Substitutions in a minibinder against a Bacillales ATP-grasp protein

The target was an ATP-grasp domain-containing protein from Bacillales.

Target sequence: MGKLGKYYFMKKYKMISTFLPDTREATLSNIKIMLRLYGSVYLKPDEGTGGRGIYKITRGKNNFILHIGSNAHNFNSLNELFASVKRNLIRDKYIVQKGILMLKHNNRPFDIRVMVQKNGKGILDVTGIIGRQAKRNKIVTNFHSGGTPLPVNILLKPHLNDVSRKQYIQKVEKLGKDACTVLGKSYNSKRAFGVDIAIDHKMNPWILEINTQPDMSIFNTLENKTMYKRILRYSKSK

Starting binder sequence: SKEKKKEKYRKILYKLAKEFVKKNPELKPVFKEMFGELEEQLEIWPYLPEKYFKKTAKEEFEDYAEDYRKEQAKK

Here is the predicted structure of the unmutated complex.
């Protein structure tokens, strides 16, 4: 399944449906409506990984801003903006997703990767959790697009006290596990999932994506290797 | 200790900034601004292994230079 298929499958389950950002086919009509509702949206290829090909559109007072990497392009009308990307959107079967205004650390947005893997009994466990901070002026936070892997508790420190932060991290871990329990019904042969979770400024968590072939090497970048060793141990237990 | 590692990384960051500006002399007038912006990351960069910290810092200097050049081209 691509991103849109995963969205429709997971949306059927109340346990996680309220944590899924509105996701639709990237038509001009859908983009127009969603910009009015949310102010900003992301355009993503339905198939693909690593944050490649992602656009962001922001609705301004009198303009629309198309963000590609660290560049911004102004358009007086959405029709002109859409025309500039239409060929790519159709060719690569793009989706449009509600823009989540992510929490920041040092004025840089970050998201969270929750690693979820099956143990020897086929039970899903959270094996790791890591933050990814966007580099200067970038719209993507994932590791392959240059996001910096950092401990989640450190990134959340400006936003939550010690007690609340520990409880919140447990909540995010549980959400990641619950999301994989749902998606695992359609991916029952997969033993490892990477769940990308954004947190908005109201402290609501959002499931941006579930990767069914996650890159585990990001956990090897931390000085503390405990999570990476656990992830490797689970990967070998077939 | 995190404070000792933070001070060690600050010294490394300063050395890397000087080396970068030597190779990119147009940044000399904005050295303090550039270093100060990246120095803010020293609250979290000490959680990285030293080799990865150095690589990340070098990438951040390149990103700063790219943005600076774009701003100068507008004027």
């Amino acid at each position: 399944m691509g991103k849109l298929g995963k969205y429709y499958f997971m949306k059927k389950y109340k346990m996680i449906s309220t944590f899924l950002p509105d996701t639709r086919e990237a038509t001009l009509s859908n983009i127009k409506i969603m910009l009015r509702l949310y102010g900003s949206v992301y355009l993503k290829p339905d198939e693909g990984t690593g944050g490649r090909g992602i656009y962001k559109i922001t609705r301004g007072k009198n303009n629309f801003i198309l963000h590609i990497g660290s560049n911004a392009h102004n358009f007086n009308s959405l029709n002109e903006l859409f025309a500039s990307v239409k060929r790519n959107l159709i060719r690569d079967k793009y989706i449009v997703q509600k823009g989540i205004l992510m929490l920041k650390h040092n004025n840089r947005p970050f998201d969270i990767r929750v690693m979820v893997q099956k143990n020897g009994k086929g039970i899903l466990d959270v094996t790791g959790i890591i933050g990814r901070q966007a580099k200067r002026n970038k719209i993507v936070t994932n590791f392959h697009s240059g996001g910096t892997p950092l401990p989640v508790n450190i990134l959340l420190k400006p936003h939550l006290n010690d007690v609340s932060r520990k409880q919140y991290i447990q909540k995010v871990e549980k959400l990641g596990k619950d999301a994989c329990t749902v998606l695992g019904k359609s991916y029952n042969s997969k033993r490892a999932f990477g769940v990308d979770i954004a947190i908005d400024h109201k402290m609501n968590p959002w499931i941006l994506e579930i990767n069914t072939q996650p890159d585990m090497s990001i956990f090897n970048t931390l000085e503390n290797k405990t999570m990476y060793k656990r992830i490797l141990r689970y990967s070998k237990s077939k | 200790s995190k404070e000792k590692k933070k001070e060690k990384y600050r010294k490394i960051l300063y050395k890397l900034a000087k080396e970068f500006v030597k190779k990119n002399p147009e940044l000399k007038p904005v050295f303090k601004e550039m270093f100060g912006e990246l120095e803010e990351q020293l609250e979290i960069w000490p959680y990285l292994p030293e080799k990865y910290f150095k690589k990340t810092a070098k990438e951040e200097f390149e990103d700063y230079a790219e943005d600076y050049r774009k701003e100068q081209a507008k004027k």

All structures and binding outcomes here were predicted by computation, and none was measured in an assay.

When the binder underwent L48I/D67T, its complex with the target was predicted to form less readily. In the starting design, loop residue L48 had rested against the target's T148 and L150, while D67 in helix 3 had made a salt bridge with target R136 and a hydrogen bond to N137. The variant could not be placed reliably, so its contacts were unknown, and this design alone could not assign the loss to either substitution. The starting design remained the running best.

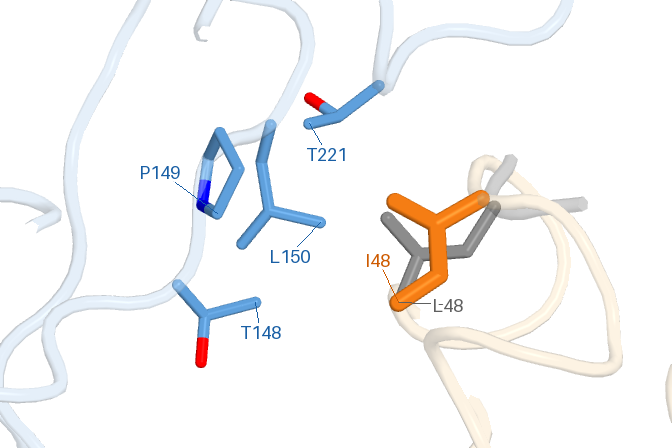
L48I near target T148, P149, L150 and T221, with the old side chain in gray, the new one in orange and target residues in blue. Each close-up shows one of several predicted models, with close polar atoms joined by dashes; the discussion ignores those that don't recur across predictions.

For the variant with L48I alone, predicted binding also deteriorated, again without a trustworthy pose. This substitution was therefore harmful even with the binder's D67 intact. Isoleucine is as hydrophobic as leucine but branches closer to the backbone, which suggested that shape mattered in the loop's fit against target T148 and L150. L48 was kept.

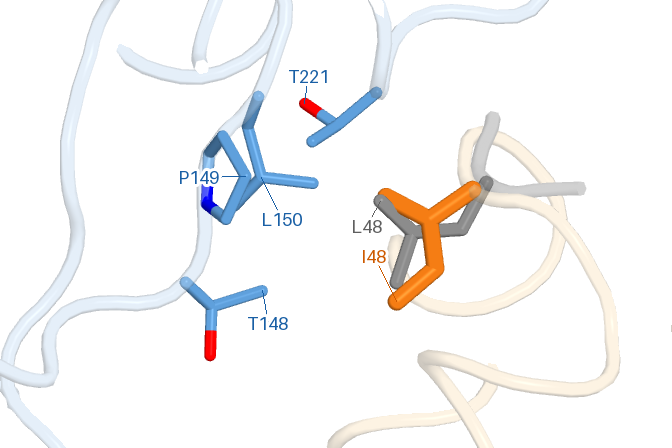
L48I as a single substitution, with target T148, P149, L150 and T221.

The L38P substitution seemed to hurt predicted binding. The binder's L38, in helix 2, had made no consistent contact with the target, and the variant had no dependable pose. Proline lacks the amide hydrogen needed for helical hydrogen bonding, so it may have distorted the helix that presented E37, E40, Q41 and I44 to the target. It was not carried forward.

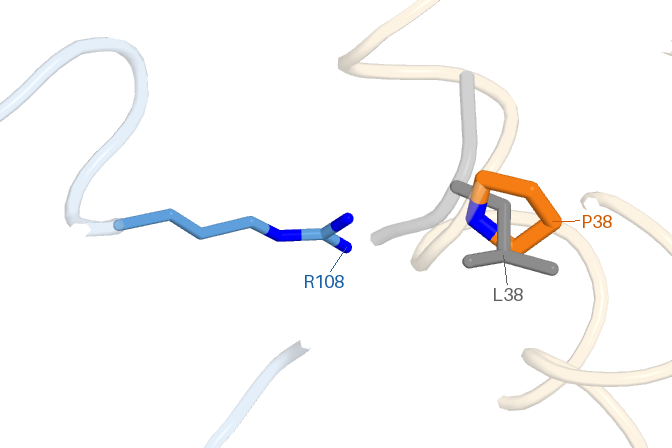
L38P, shown with target R108.

The modelled interaction between the target and the P49Q variant benefited greatly. The binder's P49, in the loop between helices 2 and 3, had simply leaned on target T221 and L222. Glutamine kept those contacts, reached E223 and formed hydrogen bonds to the backbone of N220 and L222, along with a backbone-to-backbone bond with T221. Elsewhere, the binder's Y47 gained a backbone-to-backbone bond with target E223, K5 settled against that same residue, and L48 met T221. The likely explanation was that this stretch of the target offered backbone partners that glutamine could satisfy and proline, with no hydrogen bond donor, could not. This design became the running best.

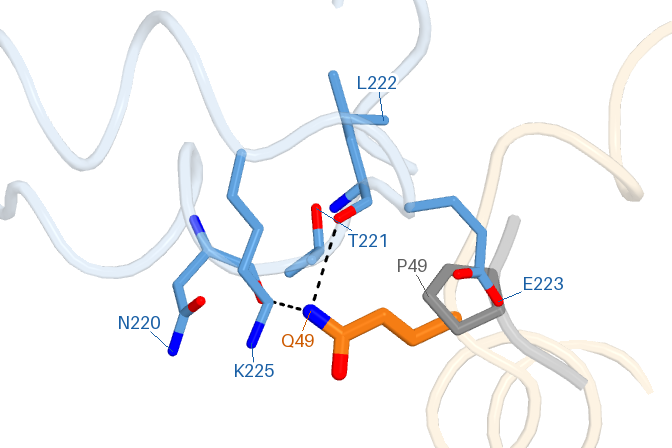
P49Q with target N220, T221, L222, E223 and K225.

Once E40S/I44L was made, the predicted interaction was strengthened. Both positions lay in the binder's helix 2. S40 used its backbone to bond with target N106, just as E40 had. L44 kept isoleucine's contacts with target H105, L150 and I154 and added L155. Meanwhile, the binder's Q49 lost its packing against T221 and its bond to the L222 backbone, and E60 lost a bond to the backbone of target R136. Fuller coverage of the hydrophobic patch was a plausible source of the gain, but neither substitution was tested alone. Both were carried into the new running best.

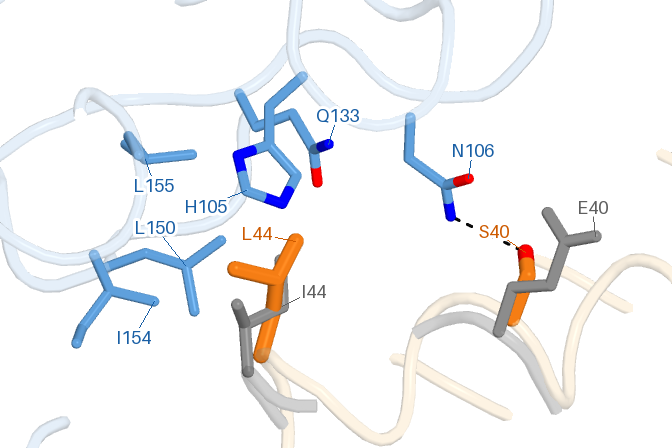
E40S/I44L with target H105, N106, Q133, L150, I154 and L155.

With Q49R applied, binding was predicted to be reduced. In the running best, the binder's Q49 had bonded to the backbone of target N220 and T221 and lain against K225. Arginine preserved those bonds, added another to N220 and packed along T221, L222 and E223, but it also brought a positive charge close to K225. Repulsion may have outweighed the added contacts, which would explain why a neutral polar side chain did best here. Q49 stayed.

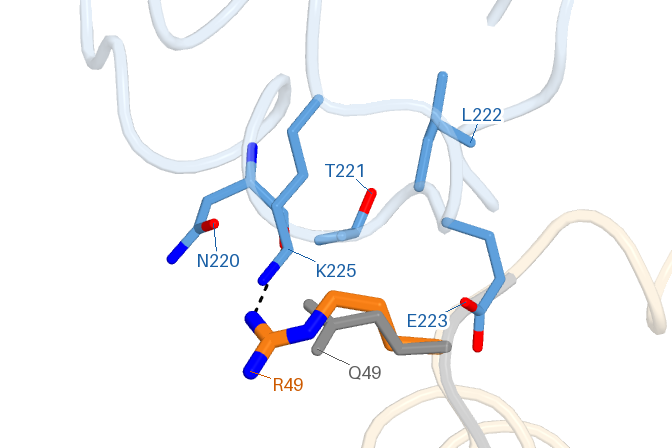
Q49R with target N220, T221, L222, E223 and K225.

When the binder underwent D63E, the complex was expected to form about as readily as before. Both acids at this helix 3 position made a salt bridge with target K138, whose flexible side chain could presumably accommodate either length. A new contact between the binder's T56 and target T148 brought no evident advantage, and the running best kept D63.

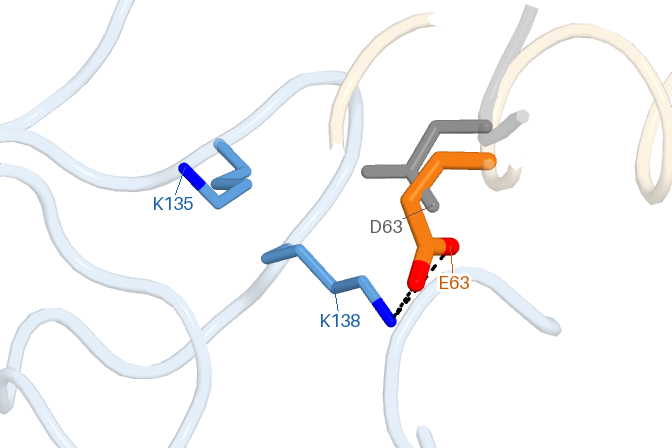
D63E with target K135 and K138.

For the E60R variant, predicted binding deteriorated sharply. The binder's E60, in helix 3, had formed a salt bridge with target R108 and lain against K135. Arginine made hydrogen bonds to target Q133 and T148 but pressed against R108, putting two positive charges together. In helix 2, S40 lost its bond to target N106, and Q41 lost its contacts with R108 and Q133. New packing by the binder's Y52, T56 and D63, on target F143, T148 and K135 respectively, did not compensate. This basic patch apparently needed an acidic partner, and E60 was retained.

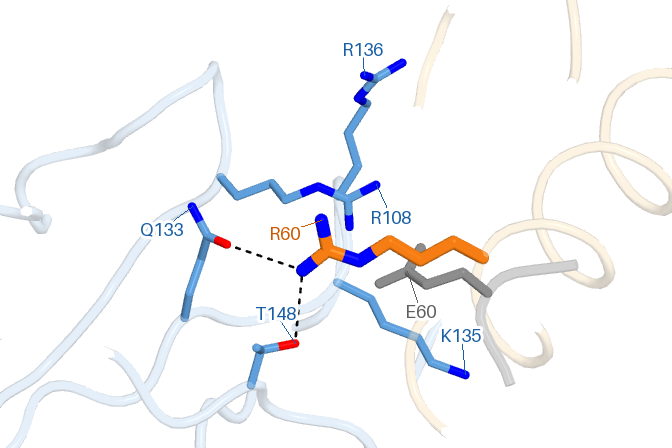
E60R with target R108, Q133, K135, R136 and T148.

The Y64W substitution seemed to hurt badly in the predictions. The binder's Y64, in helix 3, had packed against target R136, and aromatic rings are generally good partners for arginine. Tryptophan is aromatic too, but the variant gave no credible pose. Its larger ring system may not have fitted where tyrosine did, although there were no contacts to confirm this. The substitution was dropped.

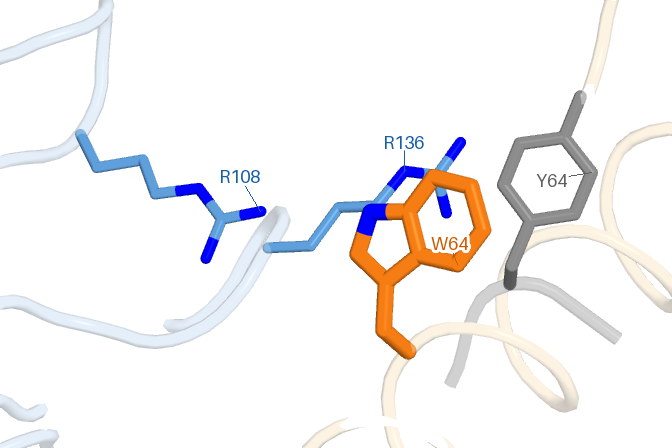
Y64W laid onto the earlier design's pose, with target R108 and R136.

The computed interaction between the target and the E60P variant suffered heavily, and the binder's placement became uncertain. Like arginine, proline removed the negative charge that had paired with target R108, and it could also have bent the binder's helix 3. Both results at this position were consistent with an important salt bridge, though this one could not separate charge from helix damage. The running best was unchanged.

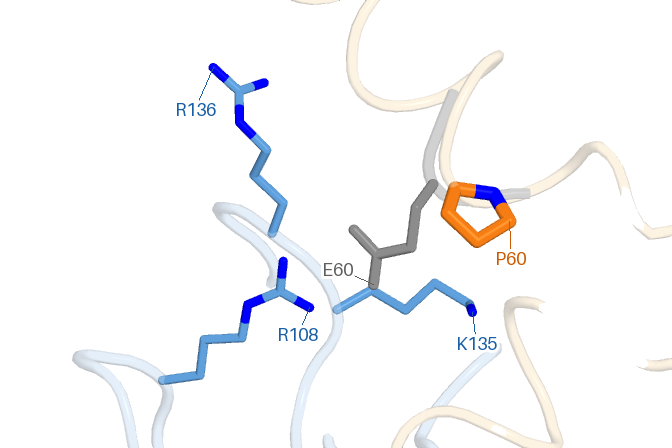
E60P laid onto the earlier design's pose, with target R108, K135 and R136.

Once Y64D was made, the predicted interaction was severely undermined, and no reliable pose emerged. An acid might seem a natural partner for target R136, but the binder's E37 and D67 already supplied that charge, and aspartate gave up the ring's packing surface. Taken with the tryptophan result, this suggested that the site depended on tyrosine's particular size and shape. Y64 stayed.

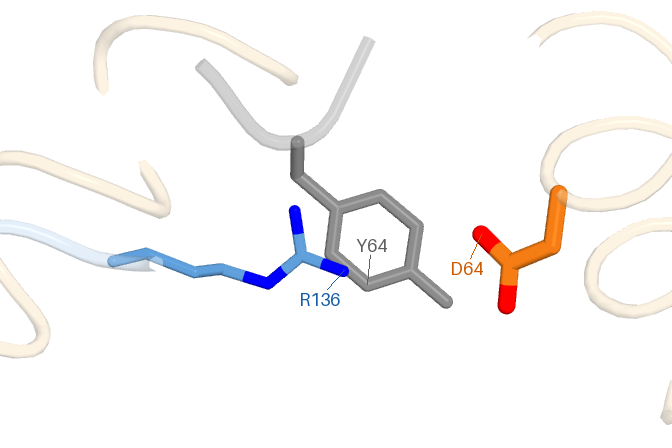
Y64D laid onto the earlier design's pose, with target R136.

With Y52W applied, modelled binding was enhanced. Both aromatic residues, early in the binder's helix 3, packed against target T221. The binder's Q49 recovered its packing on T221 and its bond to the L222 backbone, and K70 gained a hydrogen bond to target S70. The broader ring may have seated the neighbouring loop more firmly, though its own unchanged contact did not explain the gain. This design became the running best.

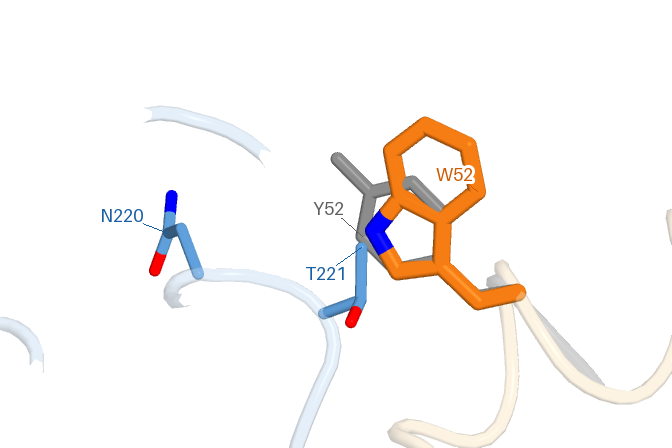
Y52W with target N220 and T221.

When the binder underwent K70S, the complex was predicted to form about as readily. Its K70, late in helix 3, had hydrogen bonded to target S70 and N71, whereas the short serine made no lasting contact. Those bonds apparently contributed little, perhaps because water could replace them. The running best kept K70.

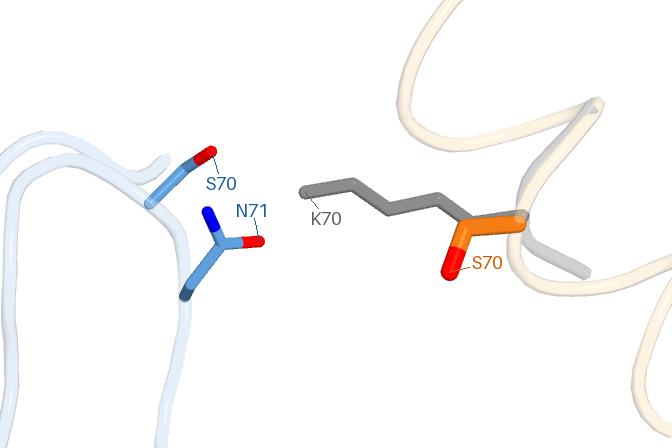
The binder's K70S substitution with target S70 and N71.

For the Y47L variant, computed binding deteriorated markedly. The binder's Y47, at the end of helix 2, had covered target P151 and I154. Leucine kept the P151 contact and the backbone bond with E223 but no longer reached I154. Further back along the helix, S40 lost its bond to target N106, and Q41 lost R108 and Q133, as had happened with E60R. The ring's reach may have helped hold the whole helix in place. Y47 was retained.

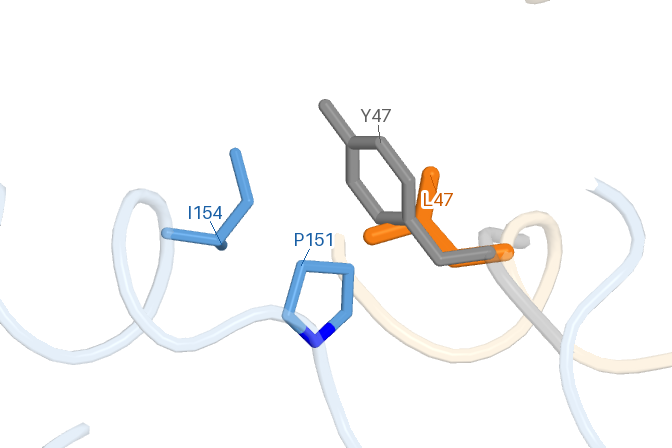
Y47L with target P151 and I154.

The S40D substitution seemed to do little to predicted binding. Aspartate made the same backbone hydrogen bond to target N106 that serine and glutamate had made, which probably explained the tolerance at this binder position. It was not carried forward.

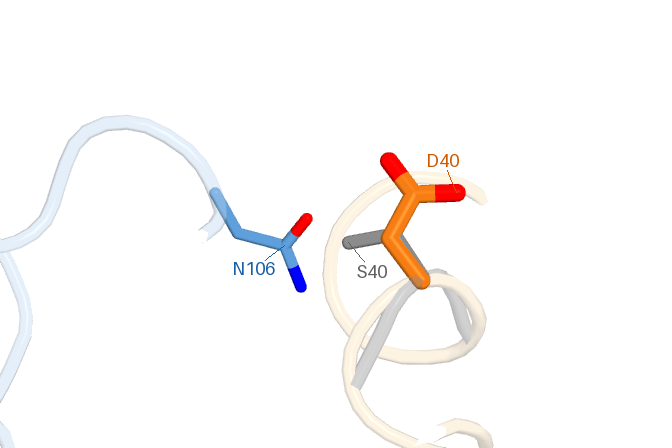
S40D with target N106.

The best design overall carried E40S/I44L/P49Q/Y52W. It was predicted to bind far better than the starting design, with a confidently modelled interface.

Final binder sequence: SKEKKKEKYRKILYKLAKEFVKKNPELKPVFKEMFGELESQLELWPYLQEKWFKKTAKEEFEDYAEDYRKEQAKK

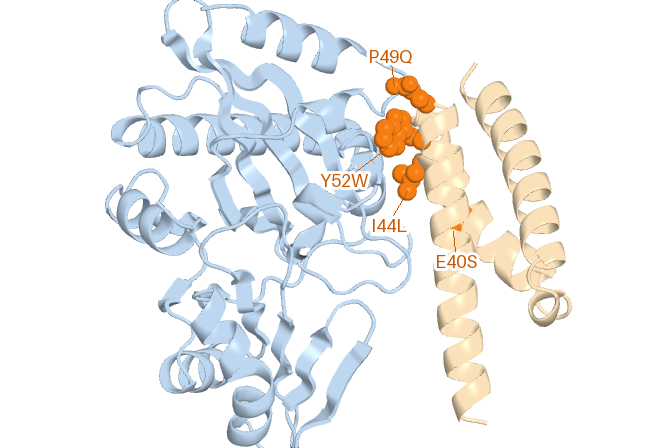
The final complex, with the target in pale blue, the binder in pale orange and the side chains that differ from the start as orange spheres.

Against this target, the predictions favored a binder that engaged three regions. Along the target's N220 to E223, they favored neutral, hydrogen-bonding glutamine at binder position 49 and tryptophan at 52. On the largely hydrophobic surface from target T148 to L155, they favored leucine at 48, tyrosine at 47 and leucine at 44, the last tested only together with E40S. At the basic patch of target R108, K135 and R136, they favored glutamate at 60 and tyrosine at 64, with the binder's E37, E59 and D67 supplying further salt bridges and Q41 bonding to target N106 and Q133. Binder positions 40, 63 and 70 tolerated the substitutions tried. The predictions argued against positive charge beside target R108 or K225, proline within the binder's helices, isoleucine at 48, and replacing the tyrosines at 47 and 64 with side chains of a different size or shape.